The target was the cyclophilin TM1367-like domain-containing protein from Thermocladium.

Target sequence: MKLILKFKDGTMVEVKVETSSSPVTVSKLIAAAPLNSSMIRAGPEAIIPLDLGVGPETFRTFARRGEVIYIPKSKQLIIAINNVDLGDRVNPIGFLLGDPDKLRPGPITIQRGD

Starting binder sequence: GKLTITAVLSGKGKAVFLARFITENGKEKKIRGSIKLKPDEEESEEEIIEKILEKVLEEVKEKLPEYEADVATLLREKKVEFEIVR

Backbone model:
């Protein structure tokens, strides 16, 4: 299963979705797609506002470079630019297929890839 | 200490933020949140900042009470770096 992140300039980056860690979060995200949001880079993380209405599904609080994860408490979808301690419980979603350093801030669309 | 806040506005009615507080001994404390904005009206940047700062203090009081005075002082003295993106 893949999701596509589409940036303002029309470039696309794929996300390989992994359902084992956060099945409810993944299900809600897939059901919400296509959706529009915005993205900003804040140091080692890219932040996308997103309210999926889910609670924590793991006890993990960190992410590794390239992971896509959801923070239910603050309603944020995160893409880890580098390994990072996020400070809150996370719901892992999958991995970016591509270079996280090429993520572009600003308007973003999340849509199903298949 | 030092306080940096990054916020993202996503369409109508919502903003999320990350506040990074660097303590005097060099530790980084992260405070995350979301705020609701008026759905049919554009809020001024000042109003958005005020809502975020209020939420940051609320979270500090609850989770990092030992830093409440330090953070409050930074806010009062306007020693906060903000970045807001739409």
């Amino acid at each position: 299963m893949k999701l596509i992140l589409k940036f303002k300039d029309g470039t696309m980056v794929e996300v390989k979705v992994e359902t084992s860690s956060s099945p409810v979060t993944v299900s809600k995200l897939i059901a919400a797609a296509p959706l529009n949001s915005s993205m900003i880079r804040a140091g080692p993380e890219a932040i996308i506002p997103l309210d999926l209405g889910v609670g924590p599904e793991t006890f993990r609080t960190f992410a590794r470079r390239g992971e896509v994860i959801y923070i239910p408490k603050s309603k944020q979808l995160i893409i880890a630019i580098n390994n990072v301690d996020l400070g809150d419980r996370v719901n892992p979603i999958g991995f970016l297929l591509g270079d996280p350093d090429k993520l572009r801030p600003g308007p973003i669309t999340i849509q199903r890839g298949d | 200490g030092k306080l940096t806040i990054t916020a993202v506005l996503s369409g109508k009615g919502k903003a999320v933020f990350l506040a990074r507080f660097i303590t005097e001994n060099g530790k980084e404390k992260k405070i995350r949140g979301s705020i609701k904005l008026k759905p049919d009206e554009e809020e001024s940047e000042e109003e958005i900042i005020e809502k975020i700062l209020e939420k940051v203090l609320e979270e500090v009081k609850e989770k990092l009470p030992e830093y409440e005075a330090d953070v409050a002082t930074l806010l009062r003295e306007k020693k906060v770096e903000f970045e807001i993106v739409r």

All structures and effects described here were computed by a predictive model, and none was confirmed by experiment.

## Round 1: V85N

The mutation V85N was predicted to improve binding. In the starting design, the first template, V85 lay on the binder's fourth strand and rested against I40 of the target. Asparagine kept that contact while replacing a branched hydrocarbon with a polar amide. The position evidently did not need a purely hydrophobic residue, although the contacts showed no new interaction to account for the gain. The mutant became the template.

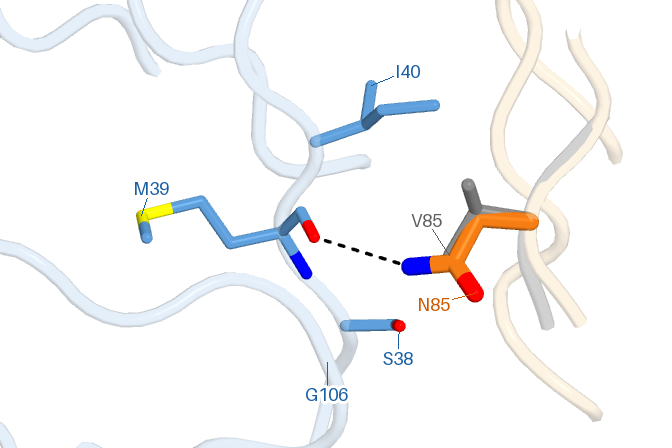
V85N beside target S38, M39, I40 and G106, with the old side chain in gray, the new one in orange and target residues in blue. Throughout, dashed lines are the polar contacts of just the one model drawn; the text goes by what most predictions agree on, which may be fewer bonds.

## Round 2: V8A

Shortening the side chain at binder position 8, with V8A, was predicted to destabilize the complex severely. V8 projected from the first strand onto target S38, I40 and P49, a largely nonpolar patch suited to valine's methyl groups. With alanine in its place, the model could no longer position the binder reliably. Because this was the only mutation, the likely explanation was that the valine filled a space too large for alanine. The template kept V8.

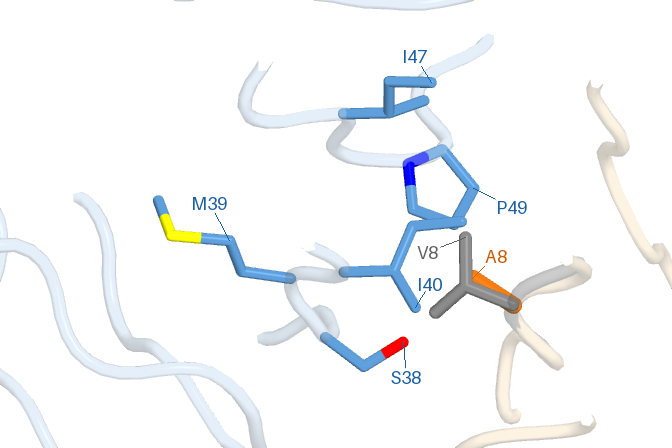
V8A with target S38, M39, I40, I47 and P49.

## Round 3: L9M/K63R

Together, L9M/K63R were predicted to stabilize the complex. On the binder's first strand, methionine only grazed target S38 and P49, just as leucine had. On the binder's helix, K63 had formed a salt bridge with target D88 while lying near the like charge of target K73. Arginine preserved both relationships and added a hydrogen bond to the backbone of target G87.

A guanidinium group offers more hydrogen bond donors than a lysine amine, which may have suited this target loop. Neither mutation was tested alone, however, so the gain belonged to the pair. Both were carried forward.

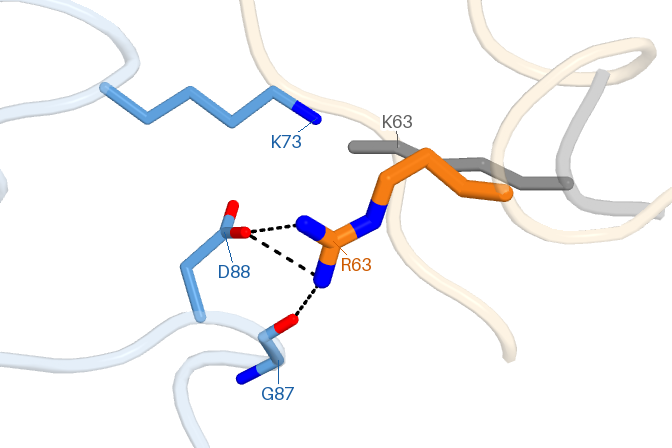
K63R with target K73, G87 and D88.

## Round 4: E83S

E83S left predicted binding essentially unchanged. Binder E83, on the fourth strand, had lain against target I40, and the shorter serine hardly reached it. Giving up both that contact and the negative charge had no clear cost, which suggested that the glutamate contributed little. The template retained E83.

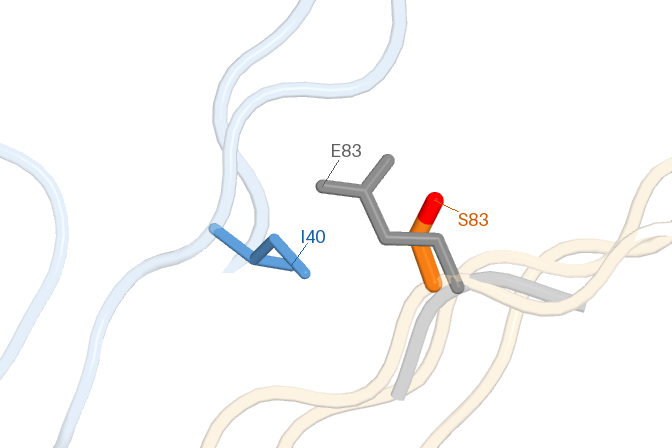
E83S beside target I40.

## Round 5: E83T

A threonine at the same position, E83T, was predicted neither to improve nor to impair binding appreciably. Despite its extra methyl group relative to serine, it too only skimmed target I40. Elsewhere, binder V8 picked up a contact with target M39, without evident benefit. The mutation was not kept.

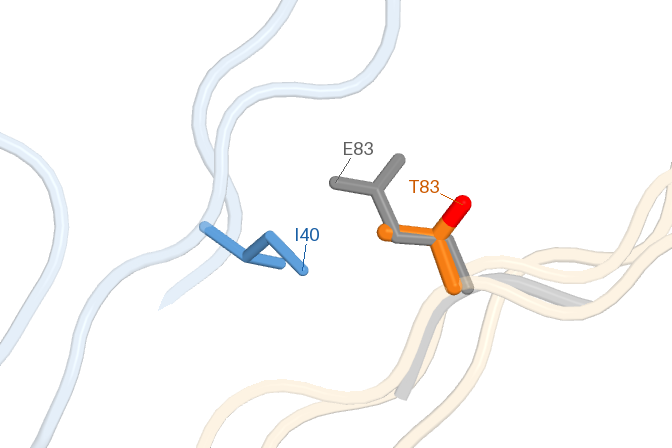
E83T beside target I40.

## Round 6: A7R/K30V/E83D

The combination A7R/K30V/E83D was predicted to impair binding greatly, and it yielded no dependable arrangement of the two proteins. In the template, binder A7 had been marginally in contact with target I40, and E83 had leaned on the same residue. K30, on the binder's third strand, had made a salt bridge with target E45 and a hydrogen bond to the backbone of target D85.

Valine could supply neither of those polar interactions, making K30V a plausible cause, whereas position 83 had already tolerated shorter residues. The bulky, charged arginine at position 7 might also have disturbed the binder, and the effects could not be separated. All three mutations were discarded.

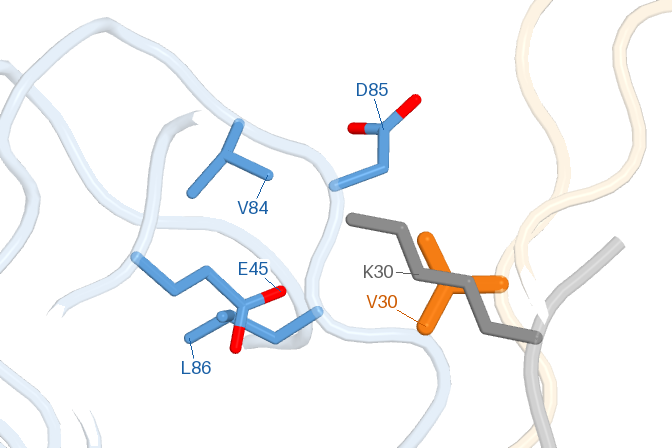
K30V with target E45, V84, D85 and L86.

## Round 7: S10N

With S10N, the complex was predicted to become more stable. Serine and asparagine both touched target P49 from the binder's first strand, so the position kept its partner. The visible difference arose nearby, where binder V8 extended its contacts to target M39 and I47. The larger residue may have helped the strand settle more closely over this nonpolar surface. N10 entered the template.

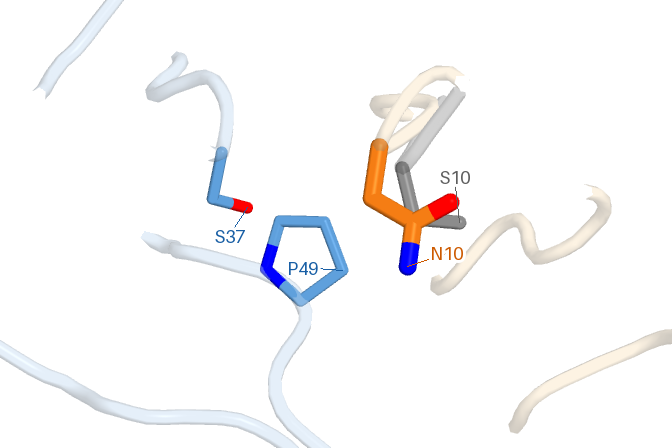
S10N with target S37 and P49.

## Round 8: K14N/R32A/R63E

A large destabilization was predicted for K14N/R32A/R63E, and the binder's placement became uncertain. Binder K14, on the second strand, had paired with target D51 while sitting near the positive charge of target K75. Binder R32, on the third strand, had formed a salt bridge with target E45, hydrogen bonded to Q76 and the L86 backbone, and lain against I71, Q76 and L86. Binder R63 had touched target K73 and paired with D88.

The mutations removed all of these positive charges, and glutamate at position 63 would have faced an acidic former partner. Truncating the well-connected R32 seemed especially costly, but no single mutation could be blamed. The template stood.

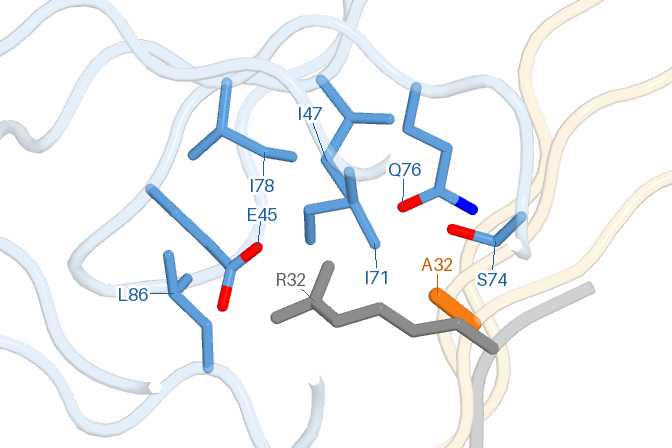
R32A, with the variant laid onto the earlier design's pose, among target E45, I47, I71, S74, Q76, I78 and L86.

## Round 9: K12P/I84D

K12P/I84D was predicted to impair binding. Binder K12, in a loop, had only brushed target N36, and proline made no consistent contact. Position 84, on the fourth strand, had no lasting contact with the target either before or after mutation.

The differences appeared elsewhere: binder V8 lost target M39 and I47, and binder L18 lost target E45, while a new salt bridge between binder R32 and target D88 did not compensate. A constrained loop, or a charge in place of a hydrophobic strand residue, may have altered how the binder presented its sheet. Neither mutation was retained.

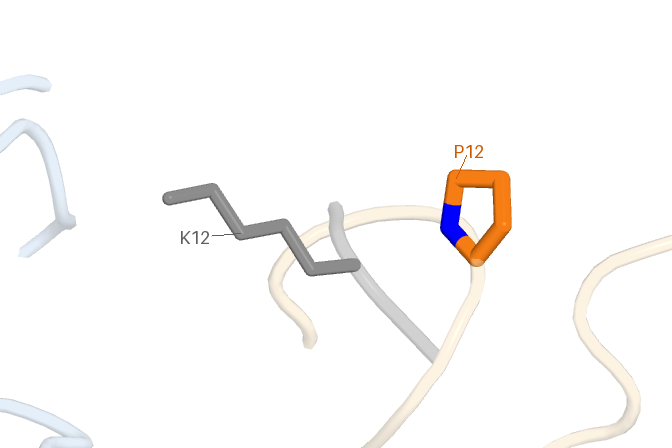
K12P, with the old binder laid onto the new pose and no target residue near enough to be drawn.

## Round 10: R32Y/N85L

The pair R32Y/N85L was predicted to destabilize the complex markedly, leaving the model without a trustworthy binding mode. Binder R32 had combined nonpolar contacts with a salt bridge to target E45 and hydrogen bonds to target Q76 and the L86 backbone. Tyrosine offered bulk and a hydroxyl group, but neither the charge nor the flexibility of arginine. Leucine at binder position 85 replaced the amide next to target I40 with a hydrocarbon.

Since the hydrophobic valine had once been accommodated at 85, the loss of R32 was the stronger suspect, though unproven. The template was unchanged.

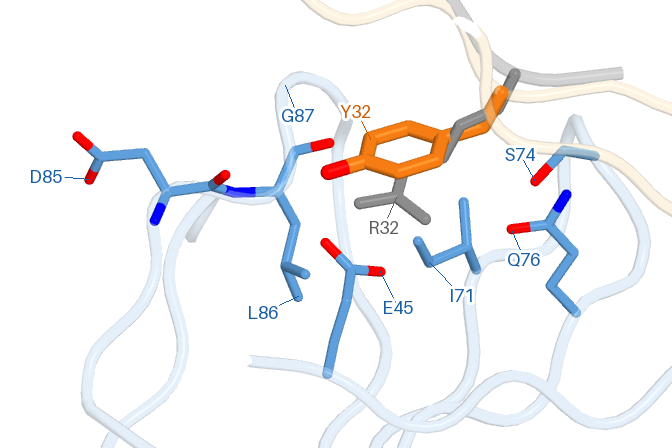
R32Y, with the variant laid onto the earlier design's pose, among target E45, I71, S74, Q76, D85, L86 and G87.

## Round 11: K30R

K30R was predicted to impair binding severely. Arginine reproduced both the lysine's salt bridge with target E45 and its hydrogen bond to the target D85 backbone, so the local contacts did not explain the result. Farther away, binder V8 lost touch with target M39 and I47. One possibility was that the larger charged group kept its partners only by shifting the binder. Conserving charge was not sufficient here, and K30 stayed.

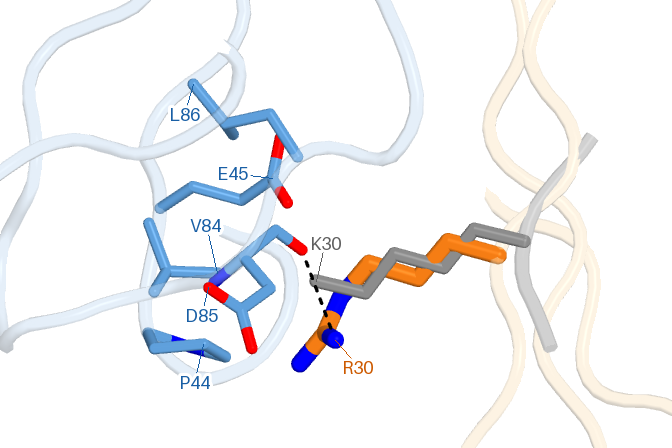
K30R with target P44, E45, V84, D85 and L86.

## Round 12: K14L

For K14L, the prediction was a large improvement in binding. Binder K14 had made a salt bridge with target D51, but had also placed its charge near target K75. Leucine gave up the salt bridge, removed the repulsion and nestled against target P49, L50 and K75. In addition, binder N10 reached target S37 and binder S34 reached K75, while binder L18 lost its contact with target E45.

The site apparently rewarded nonpolar contact more than ion pairing. A surface salt bridge competes with water and often yields little, whereas leucine can cover a proline ring and the hydrocarbon stem of a lysine. L14 was carried forward.

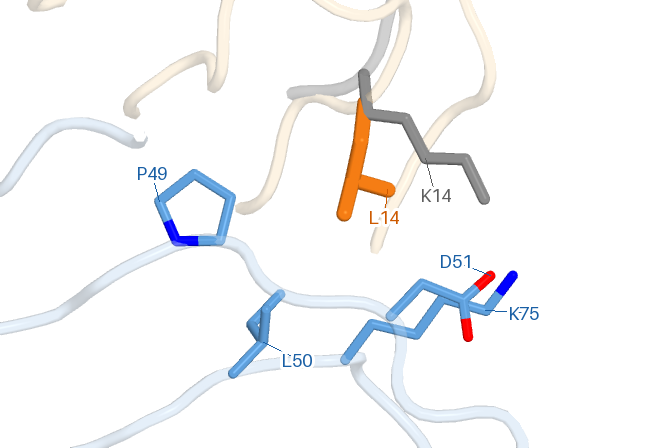
K14L with target P49, L50, D51 and K75.

## Round 13: E83W

The mutation E83W had no appreciable effect on the predicted stability of the complex. Even the broad indole ring made only glancing contact with target I40. Serine, threonine and tryptophan had now all performed like glutamate, consistent with a position at the rim of the interface where size mattered little. E83 remained in the template.

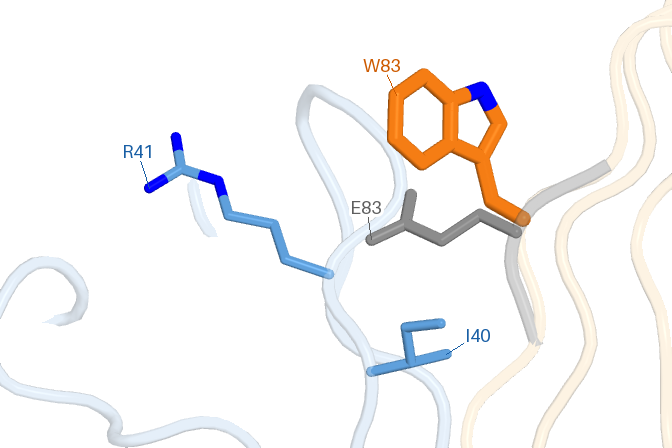
E83W with target I40 and R41.

## Round 14: T6A/G11P/S34W

T6A/G11P/S34W was predicted to improve binding. On the binder's first strand, alanine at 6 kept the threonine's contact with target I40 but relinquished A42. In the binder loop, G11 had made no persistent contact, whereas proline lay against target N36 and S37. On the third strand, S34 had touched target K75, and tryptophan spanned both S74 and K75.

Binder N10 also gained a hydrogen bond to the target P49 backbone, binder L14 reached target D51, and binder L18 regained target E45. The backbone hydrogen bond from binder G33 to target Q76 disappeared. A stiffer loop and an aromatic surface beside a lysine were both reasonable sources of the gain, but their shares were unknown. All three mutations joined the template.

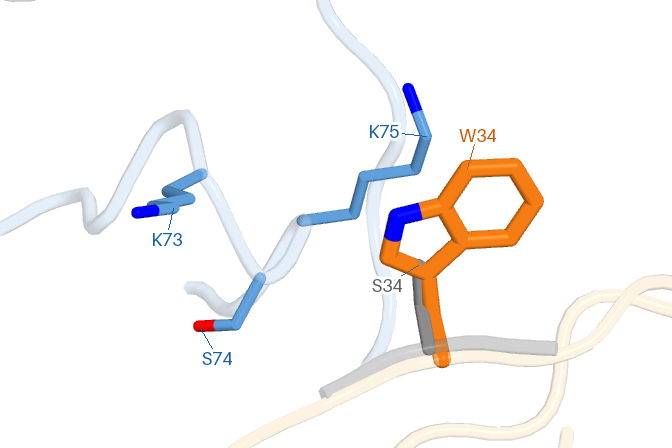
S34W with target K73, S74 and K75.

## Round 15: R32N/R86D

The complex was predicted to be strongly destabilized by R32N/R86D. Asparagine at binder position 32 still hydrogen bonded to target E45 and Q76 and lay against Q76, but it lost the salt bridge and all contact with target I71, S74 and L86. At the binder's C-terminus, position 86 kept its backbone hydrogen bond to target S38 despite the charge reversal.

Binder P11 came away from target N36 and S37, and binder L18 from I47. New contacts from binder V16 to target I47, L18 to A42 and G33 to Q76 did not make up the deficit. Asparagine probably lacked the reach and charge that this site required, although R86D may have contributed. Both mutations were dropped.

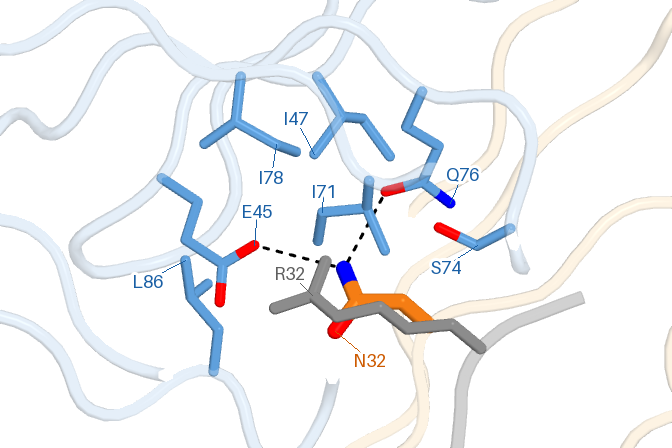
R32N with target E45, I47, I71, S74, Q76, I78 and L86.

## Round 16: R20V

R20V made little difference to predicted binding. Binder R20, on the second strand, had touched target A42, while valine made no sustained contact. Binder R63 also slipped away from target K73. Both contacts appeared dispensable, and the template kept R20.

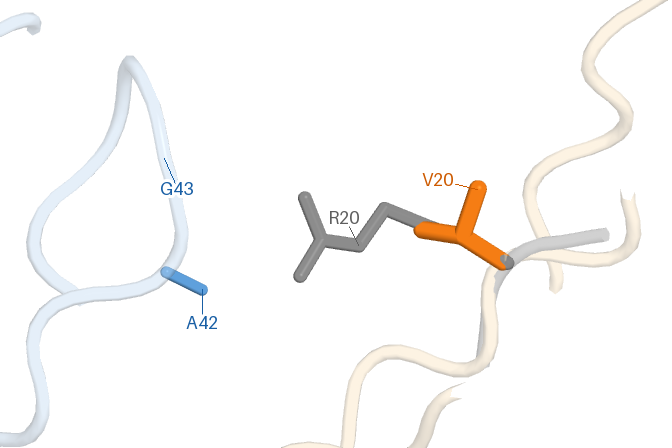
R20V with target A42 and G43.

## The final design

The best design was the template from round 14, which carried T6A/L9M/S10N/G11P/K14L/S34W/K63R/V85N. It was predicted to bind far better than the starting design, with a confidently modelled interface.

Final binder sequence: GKLTIAAVMNPKGLAVFLARFITENGKEKKIRGWIKLKPDEEESEEEIIEKILEKVLEEVKERLPEYEADVATLLREKKVEFEINR

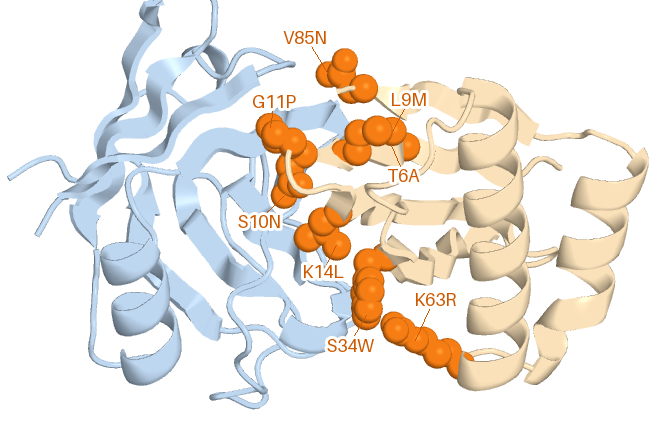
The whole final complex, with the target in pale blue, the binder in pale orange and side chains that differ from the start as orange spheres.

The predictions favored nonpolar coverage of the target surface around I40, I47 and P49. Binder position 8 called for valine rather than alanine, and position 14 for leucine against target P49, L50 and K75 rather than lysine. Binder V16 and L18 continued this surface, and F17 made a backbone hydrogen bond to target Q76, though these three were never varied. Asparagine was preferred at binder positions 10 and 85, where in the final complex it hydrogen bonded to the target backbone at P49 and M39, respectively. P11, W34 and R63 were favored only as parts of combinations.

Around target E45, the predictions favored precisely fitted positive charges: lysine at binder position 30, where even arginine was strongly disfavored, and arginine at 32. Every variant lacking R32 fared much worse, although each carried other mutations. Positions 20 and 83 tolerated their single substitutions without benefit. The changes to avoid were shrinking V8, replacing K30 or R32, and assuming that mutations away from the contact surface, such as K12P/I84D, would be harmless.